A binder for this site faces a mixed chemical problem: exposed leucines offer a greasy surface to cover, but they lie among aspartates, glutamates and arginines that need water or a polar partner. The target is an MmcQ/YjbR family DNA-binding protein from Phenylobacterium, possibly a single domain of it, and the binder is a 77-residue minibinder. Nothing here is measured in a lab: every structure and outcome is computed.

Target: MTSDEFRALVLSFPDVEEGFNMASVVFKANGKVVARLLSQTEAMLAGMTYDERELLLESRPEVFRITPHYKDYRGVIARLAPLDSDTCRLLLERRWREAAPKSLVKAFDAAKERDRGSPA

Starting binder: SALAALSLLLSLAQPDSDDQLNFRDPAGLSRQDYYAAAGGDAERVIRQVTARFPGISERMKRRLRRRFERRIRRLQQ

Backbone model:
Amino acid sequence: MTSDEFRALVLSFPDVEEGFNMASVVFKANGKVVARLLSQTEAMLAGMTYDERELLLESRPEVFRITPHYKDYRGVIARLAPLDSDTCRLLLERRWREAAPKSLVKAFDAAKERDRGSPA
Amino acid sequence: SALAALSLLLSLAQPDSDDQLNFRDPAGLSRQDYYAAAGGDAERVIRQVTARFPGISERMKRRLRRRFERRIRRLQQ
């Protein structure tokens, strides 16, 4: 996916706010980092356990990597070019559900039920 | 599918916590639906699901299998 597609996807989740700090674009929900757009080619996906990160690194090494800087921040770096939108949405939604207020997650789920049969 | 397989593996990579009962697959399947499909055979399910991702280490496969077995036992009351 492109960096513009990634940005649009992250912002599609309710109450995600775009900001800039630490020399990168940051996306937050409820004051918690969901993702960062590090460059035109790489993003950081937040909110991962050590096992989740290790699993992603092993399962899709062409997509996911880690650097010493993000080792302790519970995140993984994704190369955007080989990252498909469905995998990206899966990971972003998992983090957004953890970060967002529970009432907002409930409203999101209710909206999905009304829209069943919409996007595959 | 590969997306559903990855979703299951990611759910098993989370800590075994109080919120595991609130698990929801993005495809809409419950954890119980996955366990029913497994027929209680965690090794077979982990083998089938991880076969889609040949880079996953044997250490990680054993860890995921052990967690899956524990969660199956919790649901079989």
């Amino acid at each position: 996916m492109t960096s513009d597609e990634f940005r649009a996807l992250v912002l599609s989740f309710p109450d995600v706010e775009e900001g800039f700090n630490m020399a990168s674009v940051v996306f937050k929900a409820n004051g918690k980092v969901v993702a960062r757009l590090l460059s035109q080619t790489e993003a950081m996906l937040a909110g991962m356990t050590y096992d989740e990160r290790e699993l992603l690194l092993e399962s899709r090494p062409e997509v996911f990597r880690i650097t010493p800087h993000y080792k302790d921040y519970r995140g993984v770096i994704a190369r955007l070019a080989p990252l498909d939108s469905d995998t990206c949405r899966l990971l972003l939604e998992r983090r957004w559900r953890e970060a967002a207020p529970k009432s907002l997650v409930k409203a999101f789920d209710a909206a999905k039920e009304r829209d069943r049969g919409s996007p595959a | 599918s590969a997306l559903a397989a990855l979703s299951l593996l990611l759910s098993l990579a989370q800590p075994d916590s109080d919120d595991q009962l609130n698990f929801r697959d993005p495809a809409g399947l419950s954890r119980q639906d996955y366990y029913a499909a497994a027929g209680g055979d965690a090794e077979r399910v982990i083998r089938q699901v991880t076969a889609r991702f040949p880079g996953i280490s044997e250490r990680m496969k054993r860890r995921l299998r052990r967690r899956f077995e524990r969660r199956i036992r919790r649901l079989q009351q």

Mutations are always in the binder, and each round is compared with the baseline, the best design so far.

## Round 1

Would swapping the baseline for the I56H, M60I variant improve predicted binding?

Result: No, a large setback. In the baseline, loop residue I56 lies against target L55, E58 and S59, and M60 in helix 5 against target E54 and L55. The variant has no reliable pose. Polar histidine and shorter, branched isoleucine may cover that leucine poorly, though their effects cannot be separated.

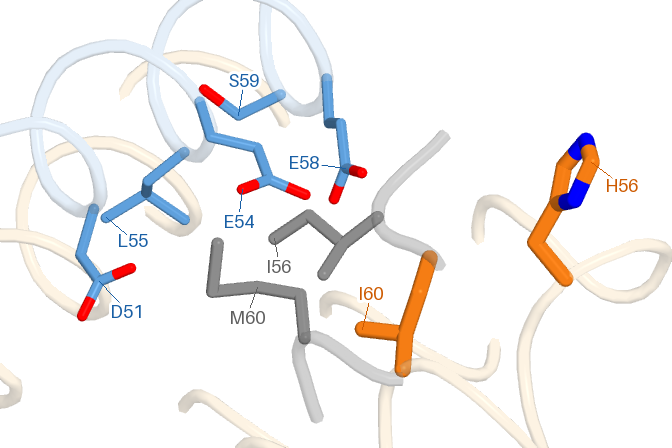
I56H and M60I overlaid on the earlier pose near target D51, E54, L55, E58 and S59, with old side chains gray, new ones orange and target residues blue. Dashes in these pictures mark polar contacts in a single prediction; the text counts only contacts that most of the models share.

## Round 2

Does the M60R, R67H variant represent a predicted improvement?

Result: No, a severe regression. Baseline M60 touches target E54 and L55, while R67, further along helix 5, forms a salt bridge with target D51. The model cannot place the variant with confidence. Arginine puts charge beside a leucine, and histidine is short and mostly neutral, so either could be responsible.

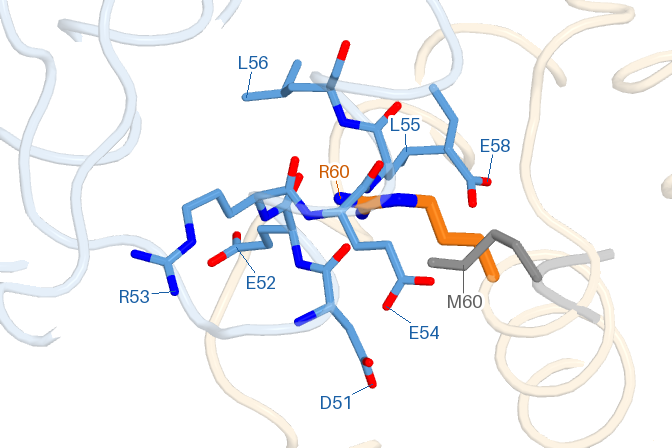
M60R overlaid on the earlier pose near target D51, E54, L55 and E58.

## Round 3

What is the predicted binding outcome of R24N?

Result: Essentially unchanged binding. This loop residue trades a salt bridge with target E113 for a backbone hydrogen bond with target R97. The bridge appears dispensable, or the new bond compensates.

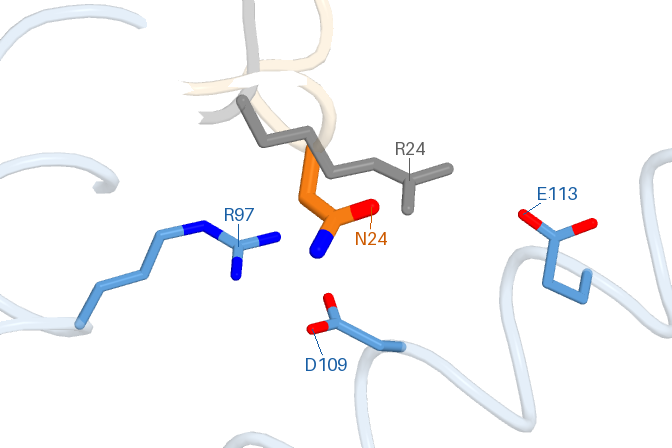
R24N with target R97, D109 and E113.

## Round 4

Would adopting P26G improve predicted binding?

Result: No, a lateral change. The loop proline only grazes target K112, and glycine only grazes target L90, so there seems little to lose or gain.

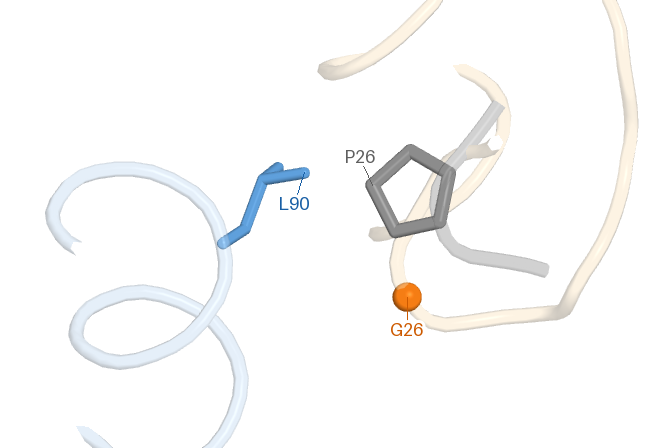
P26G with target L90.

## Round 5

Is the L29K, V49N variant predicted to bind better?

Result: Yes, an improvement, and both mutations enter the baseline. Neither loop position 29 nor position 49 in helix 4 holds a steady target contact, before or after. Elsewhere, binder Q14 gains a hydrogen bond to target R94, Q20 another to that residue's backbone, and D19 a salt bridge with target K102. Binder R63 stops packing against target D51. The more polar residues may act indirectly through the binder's shape, but neither can be credited alone.

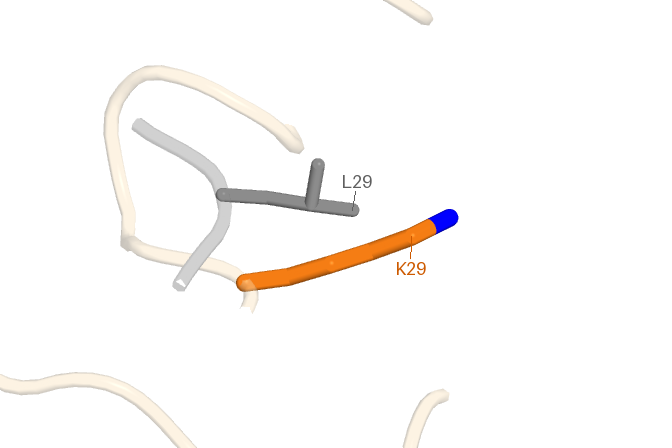
L29K, with no target residue near enough to draw.

## Round 6

How do L3I and F23L together affect predicted binding?

Result: Binding is about the same. In helix 1, I3 keeps leucine's contacts with target D86 and T87 but loses target L90, which binder L6 picks up. Loop residue F23 lies against target L90, E93, R94 and R97, whereas the smaller L23 makes no lasting contact. The salt bridges from binder D19 and R24 also go, suggesting that this stretch contributes little.

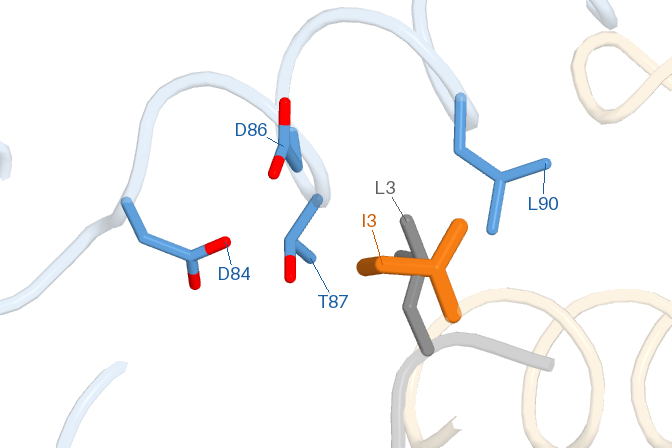
L3I with target D84, D86, T87 and L90.

## Round 7

Would switching to F23W, R24I improve predicted binding?

Result: No, a sideways move. W23 leaves the patch of target L90, E93, R94 and R97 that phenylalanine covers. I24 takes it over, giving up arginine's salt bridge with target E113 and its like-charge encounter with target R116. One hydrophobic side chain apparently stands in for another.

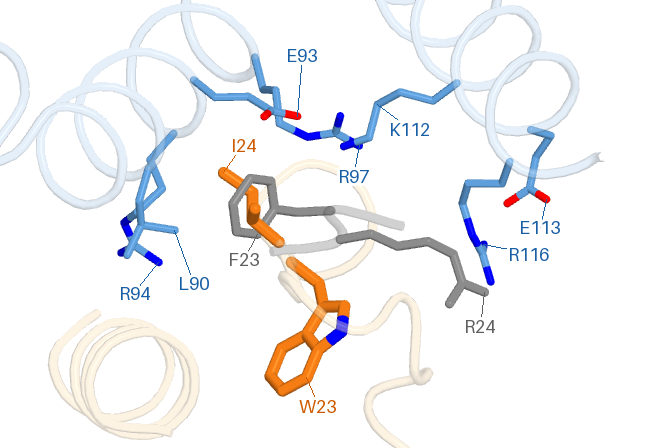
F23W and R24I with target L90, E93, R94, R97, E113 and R116.

## Round 8

Does A13L, M60F represent a predicted improvement?

Result: No, a regression. In helix 1, A13 makes a backbone hydrogen bond with target T49 and nestles against target D51 and E52. Leucine keeps the packing and reaches target L55, but loses the bond. F60 touches target E54 and L55 as methionine does, while binder Q14 loses its hold on target E52 and R94. Extra bulk at either position may shift the binder.

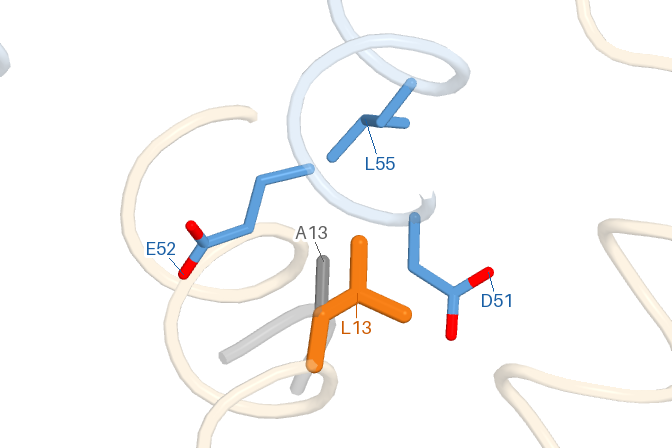
A13L with target D51, E52 and L55.

## Round 9

What is the predicted outcome of D19Y with I56K?

Result: Greatly impaired binding, with no dependable pose. Tyrosine cannot reproduce the salt bridge between D19, in helix 2, and target K102, while lysine puts charge where I56 covers target L55. Since round 6 tolerates losing that bridge, I56K is the likelier cause, though it is not tested alone.

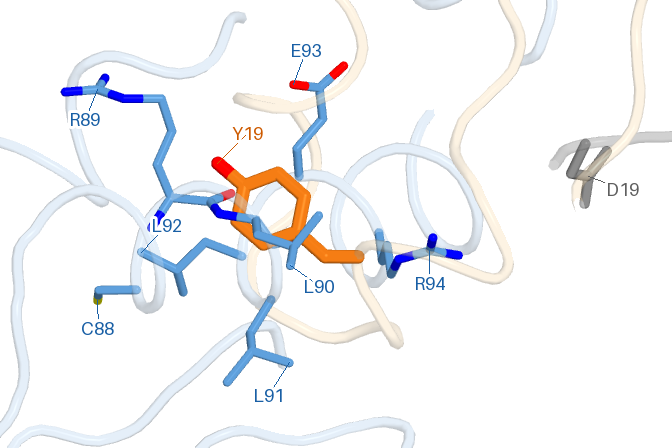
D19Y overlaid on the earlier pose near target residues C88 to R94.

## Round 10

Would replacing the baseline with L9F improve predicted binding?

Result: No, a setback. Both leucine and phenylalanine at this helix 1 position touch target L55, but in the variant binder I56 no longer does. Binder Q20 and R24 also lose contacts. The larger ring probably crowds the packing around target L55.

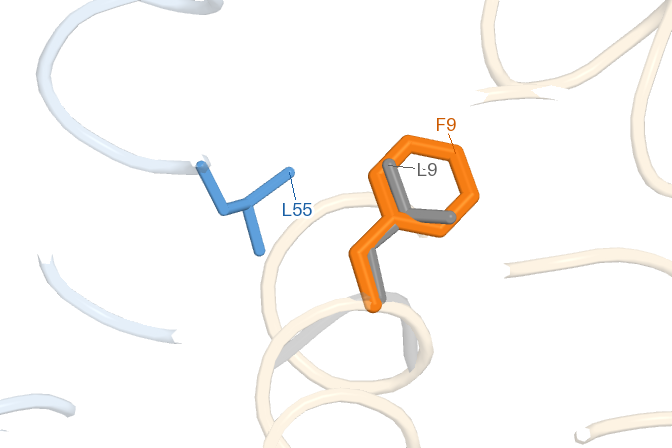
L9F with target L55.

## Round 11

Is F23W, F53S a predicted improvement?

Result: No, a large regression, and the pose becomes uncertain. Baseline F23 covers the patch around target R94, and loop residue F53 rests on target S59. Round 7 tolerates F23W, albeit alongside R24I, so suspicion falls on F53S. Small, polar serine may remove both contact surface and support for the loop.

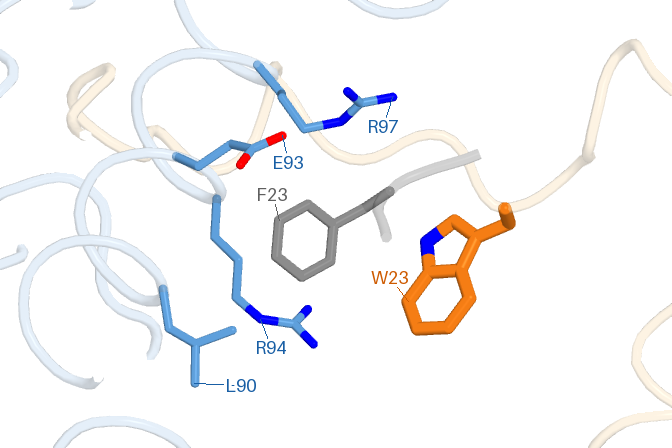
F23W overlaid on the earlier pose near target L90, E93, R94 and R97.

## Round 12

How does S57I affect predicted binding?

Result: Binding is severely impaired. Loop residue S57 hydrogen-bonds to target E58 through both backbone and side chain, and the variant finds no convincing pose. Isoleucine lacks the hydroxyl and brings greasy bulk to a carboxylate, which plausibly undoes this anchor.

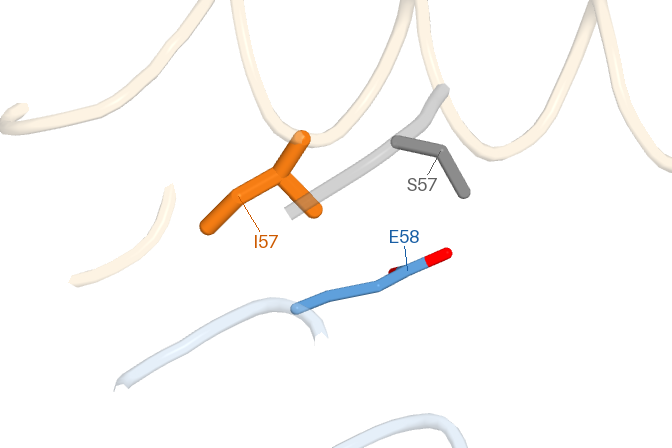
S57I overlaid on the earlier pose beside target E58.

## Round 13

Would taking L9N, G55E improve predicted binding?

Result: No, a major setback, again without a trustworthy pose. Asparagine removes L9's hydrophobic contact with target L55. Binder G55, in a loop, just brushes target E58, so glutamate could repel that acid or strain the turn. Either mutation might suffice.

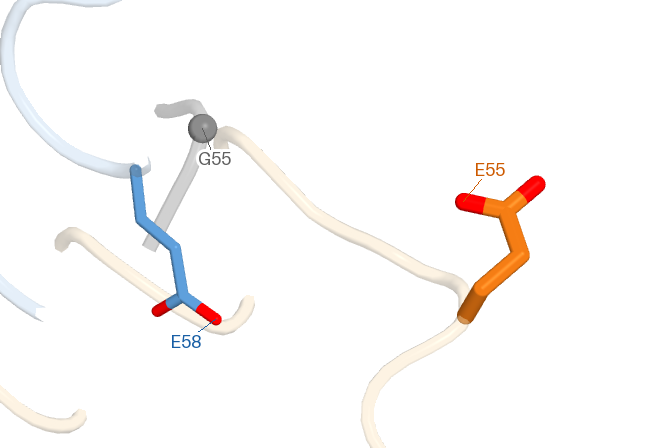
G55E overlaid on the earlier pose beside target E58.

## Round 14

Does L9F, D19E represent a predicted improvement?

Result: No, a regression. E19 preserves aspartate's salt bridge with target K102 and adds a backbone hydrogen bond with target R97. F9 still touches target L55, and binder I56 again loses that contact. The resemblance to round 10 points to L9F, with D19E offering no rescue.

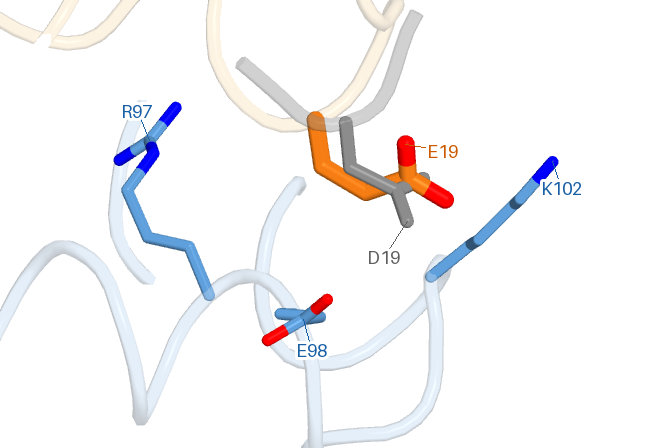
D19E with target R97, E98 and K102.

## Round 15

What is the predicted binding outcome of R31Y?

Result: Improved binding, and R31Y joins the baseline. R31, in helix 3, sits close to the positive charge of target R94, whereas neutral tyrosine makes no steady contact. Binder M60 and R63 gain packing against target D51, although Q14 and Q20 lose their hydrogen bonds to target R94, and F23 leaves target L90. Relief of repulsion is a plausible explanation.

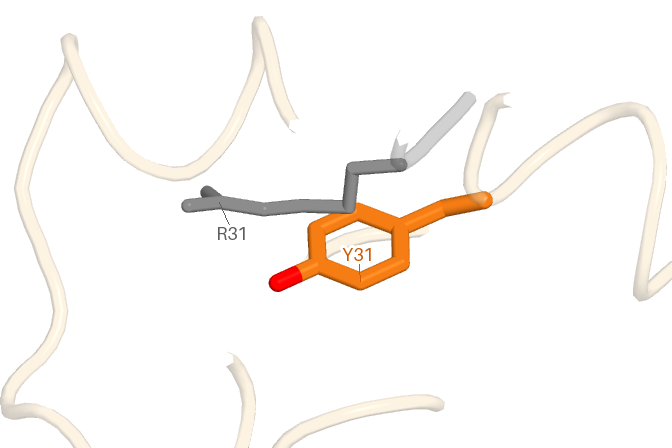
R31Y with the old binder overlaid on the new pose and no target residue near enough to draw.

## Round 16

Would exchanging the baseline for A42P, I46F improve predicted binding?

Result: No, a lateral change, so the baseline stays. Both positions lie in helix 4 and make no sustained target contact in either design. Binder L64 gains contact with target L55 while I56 loses target E58, apparently an even trade.

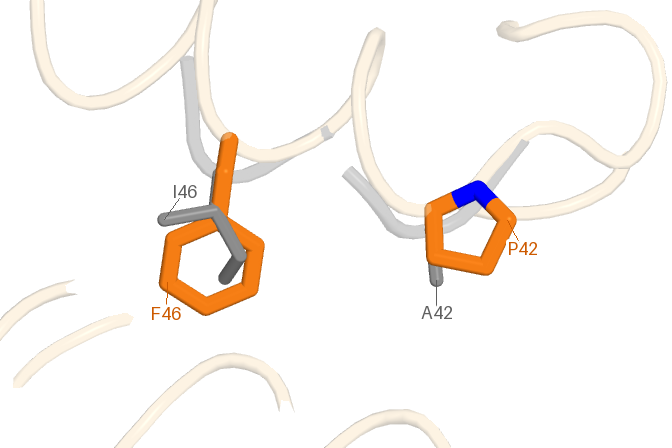
A42P and I46F, with no target residue near enough to draw.

## What this target wants

The best design carries L29K, V49N and R31Y. It has a confidently modelled interface and is predicted to bind far better than the start.

Final binder: SALAALSLLLSLAQPDSDDQLNFRDPAGKSYQDYYAAAGGDAERVIRQNTARFPGISERMKRRLRRRFERRIRRLQQ

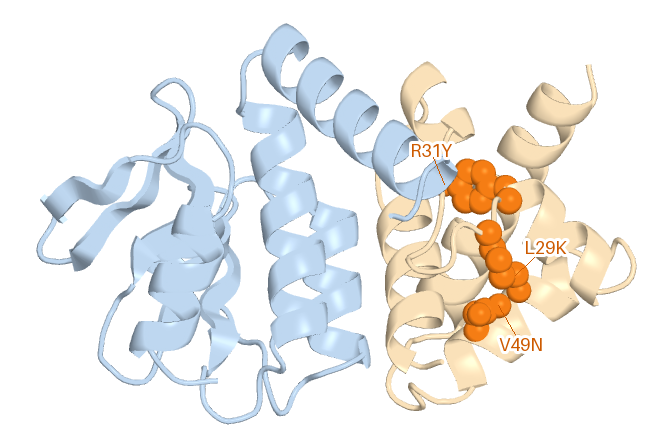
The final complex, with the target pale blue, the binder pale orange and side chains that differ from the start as orange spheres.

The predictions favor aliphatic side chains around target L55, supplied by binder L9, L10, I56 and M60. Beside them, they favor keeping a small residue at 13, phenylalanine at 53 against target S59, and serine at 57 to bond with target E58. Binder R63 and R67 complement target D51, with R63 also pairing with target E54. Of these positions, only 9 and 57 are tested singly, so the rest are less certain.

The modelled interface tolerates more variation at binder positions 23, 24 and 26, and it benefits from mutations that make no steady contact themselves. The predictions argue against an aromatic ring at 9, polar or charged replacements around target L55, a greasy residue at 57, and positive charge at 31 near target R94.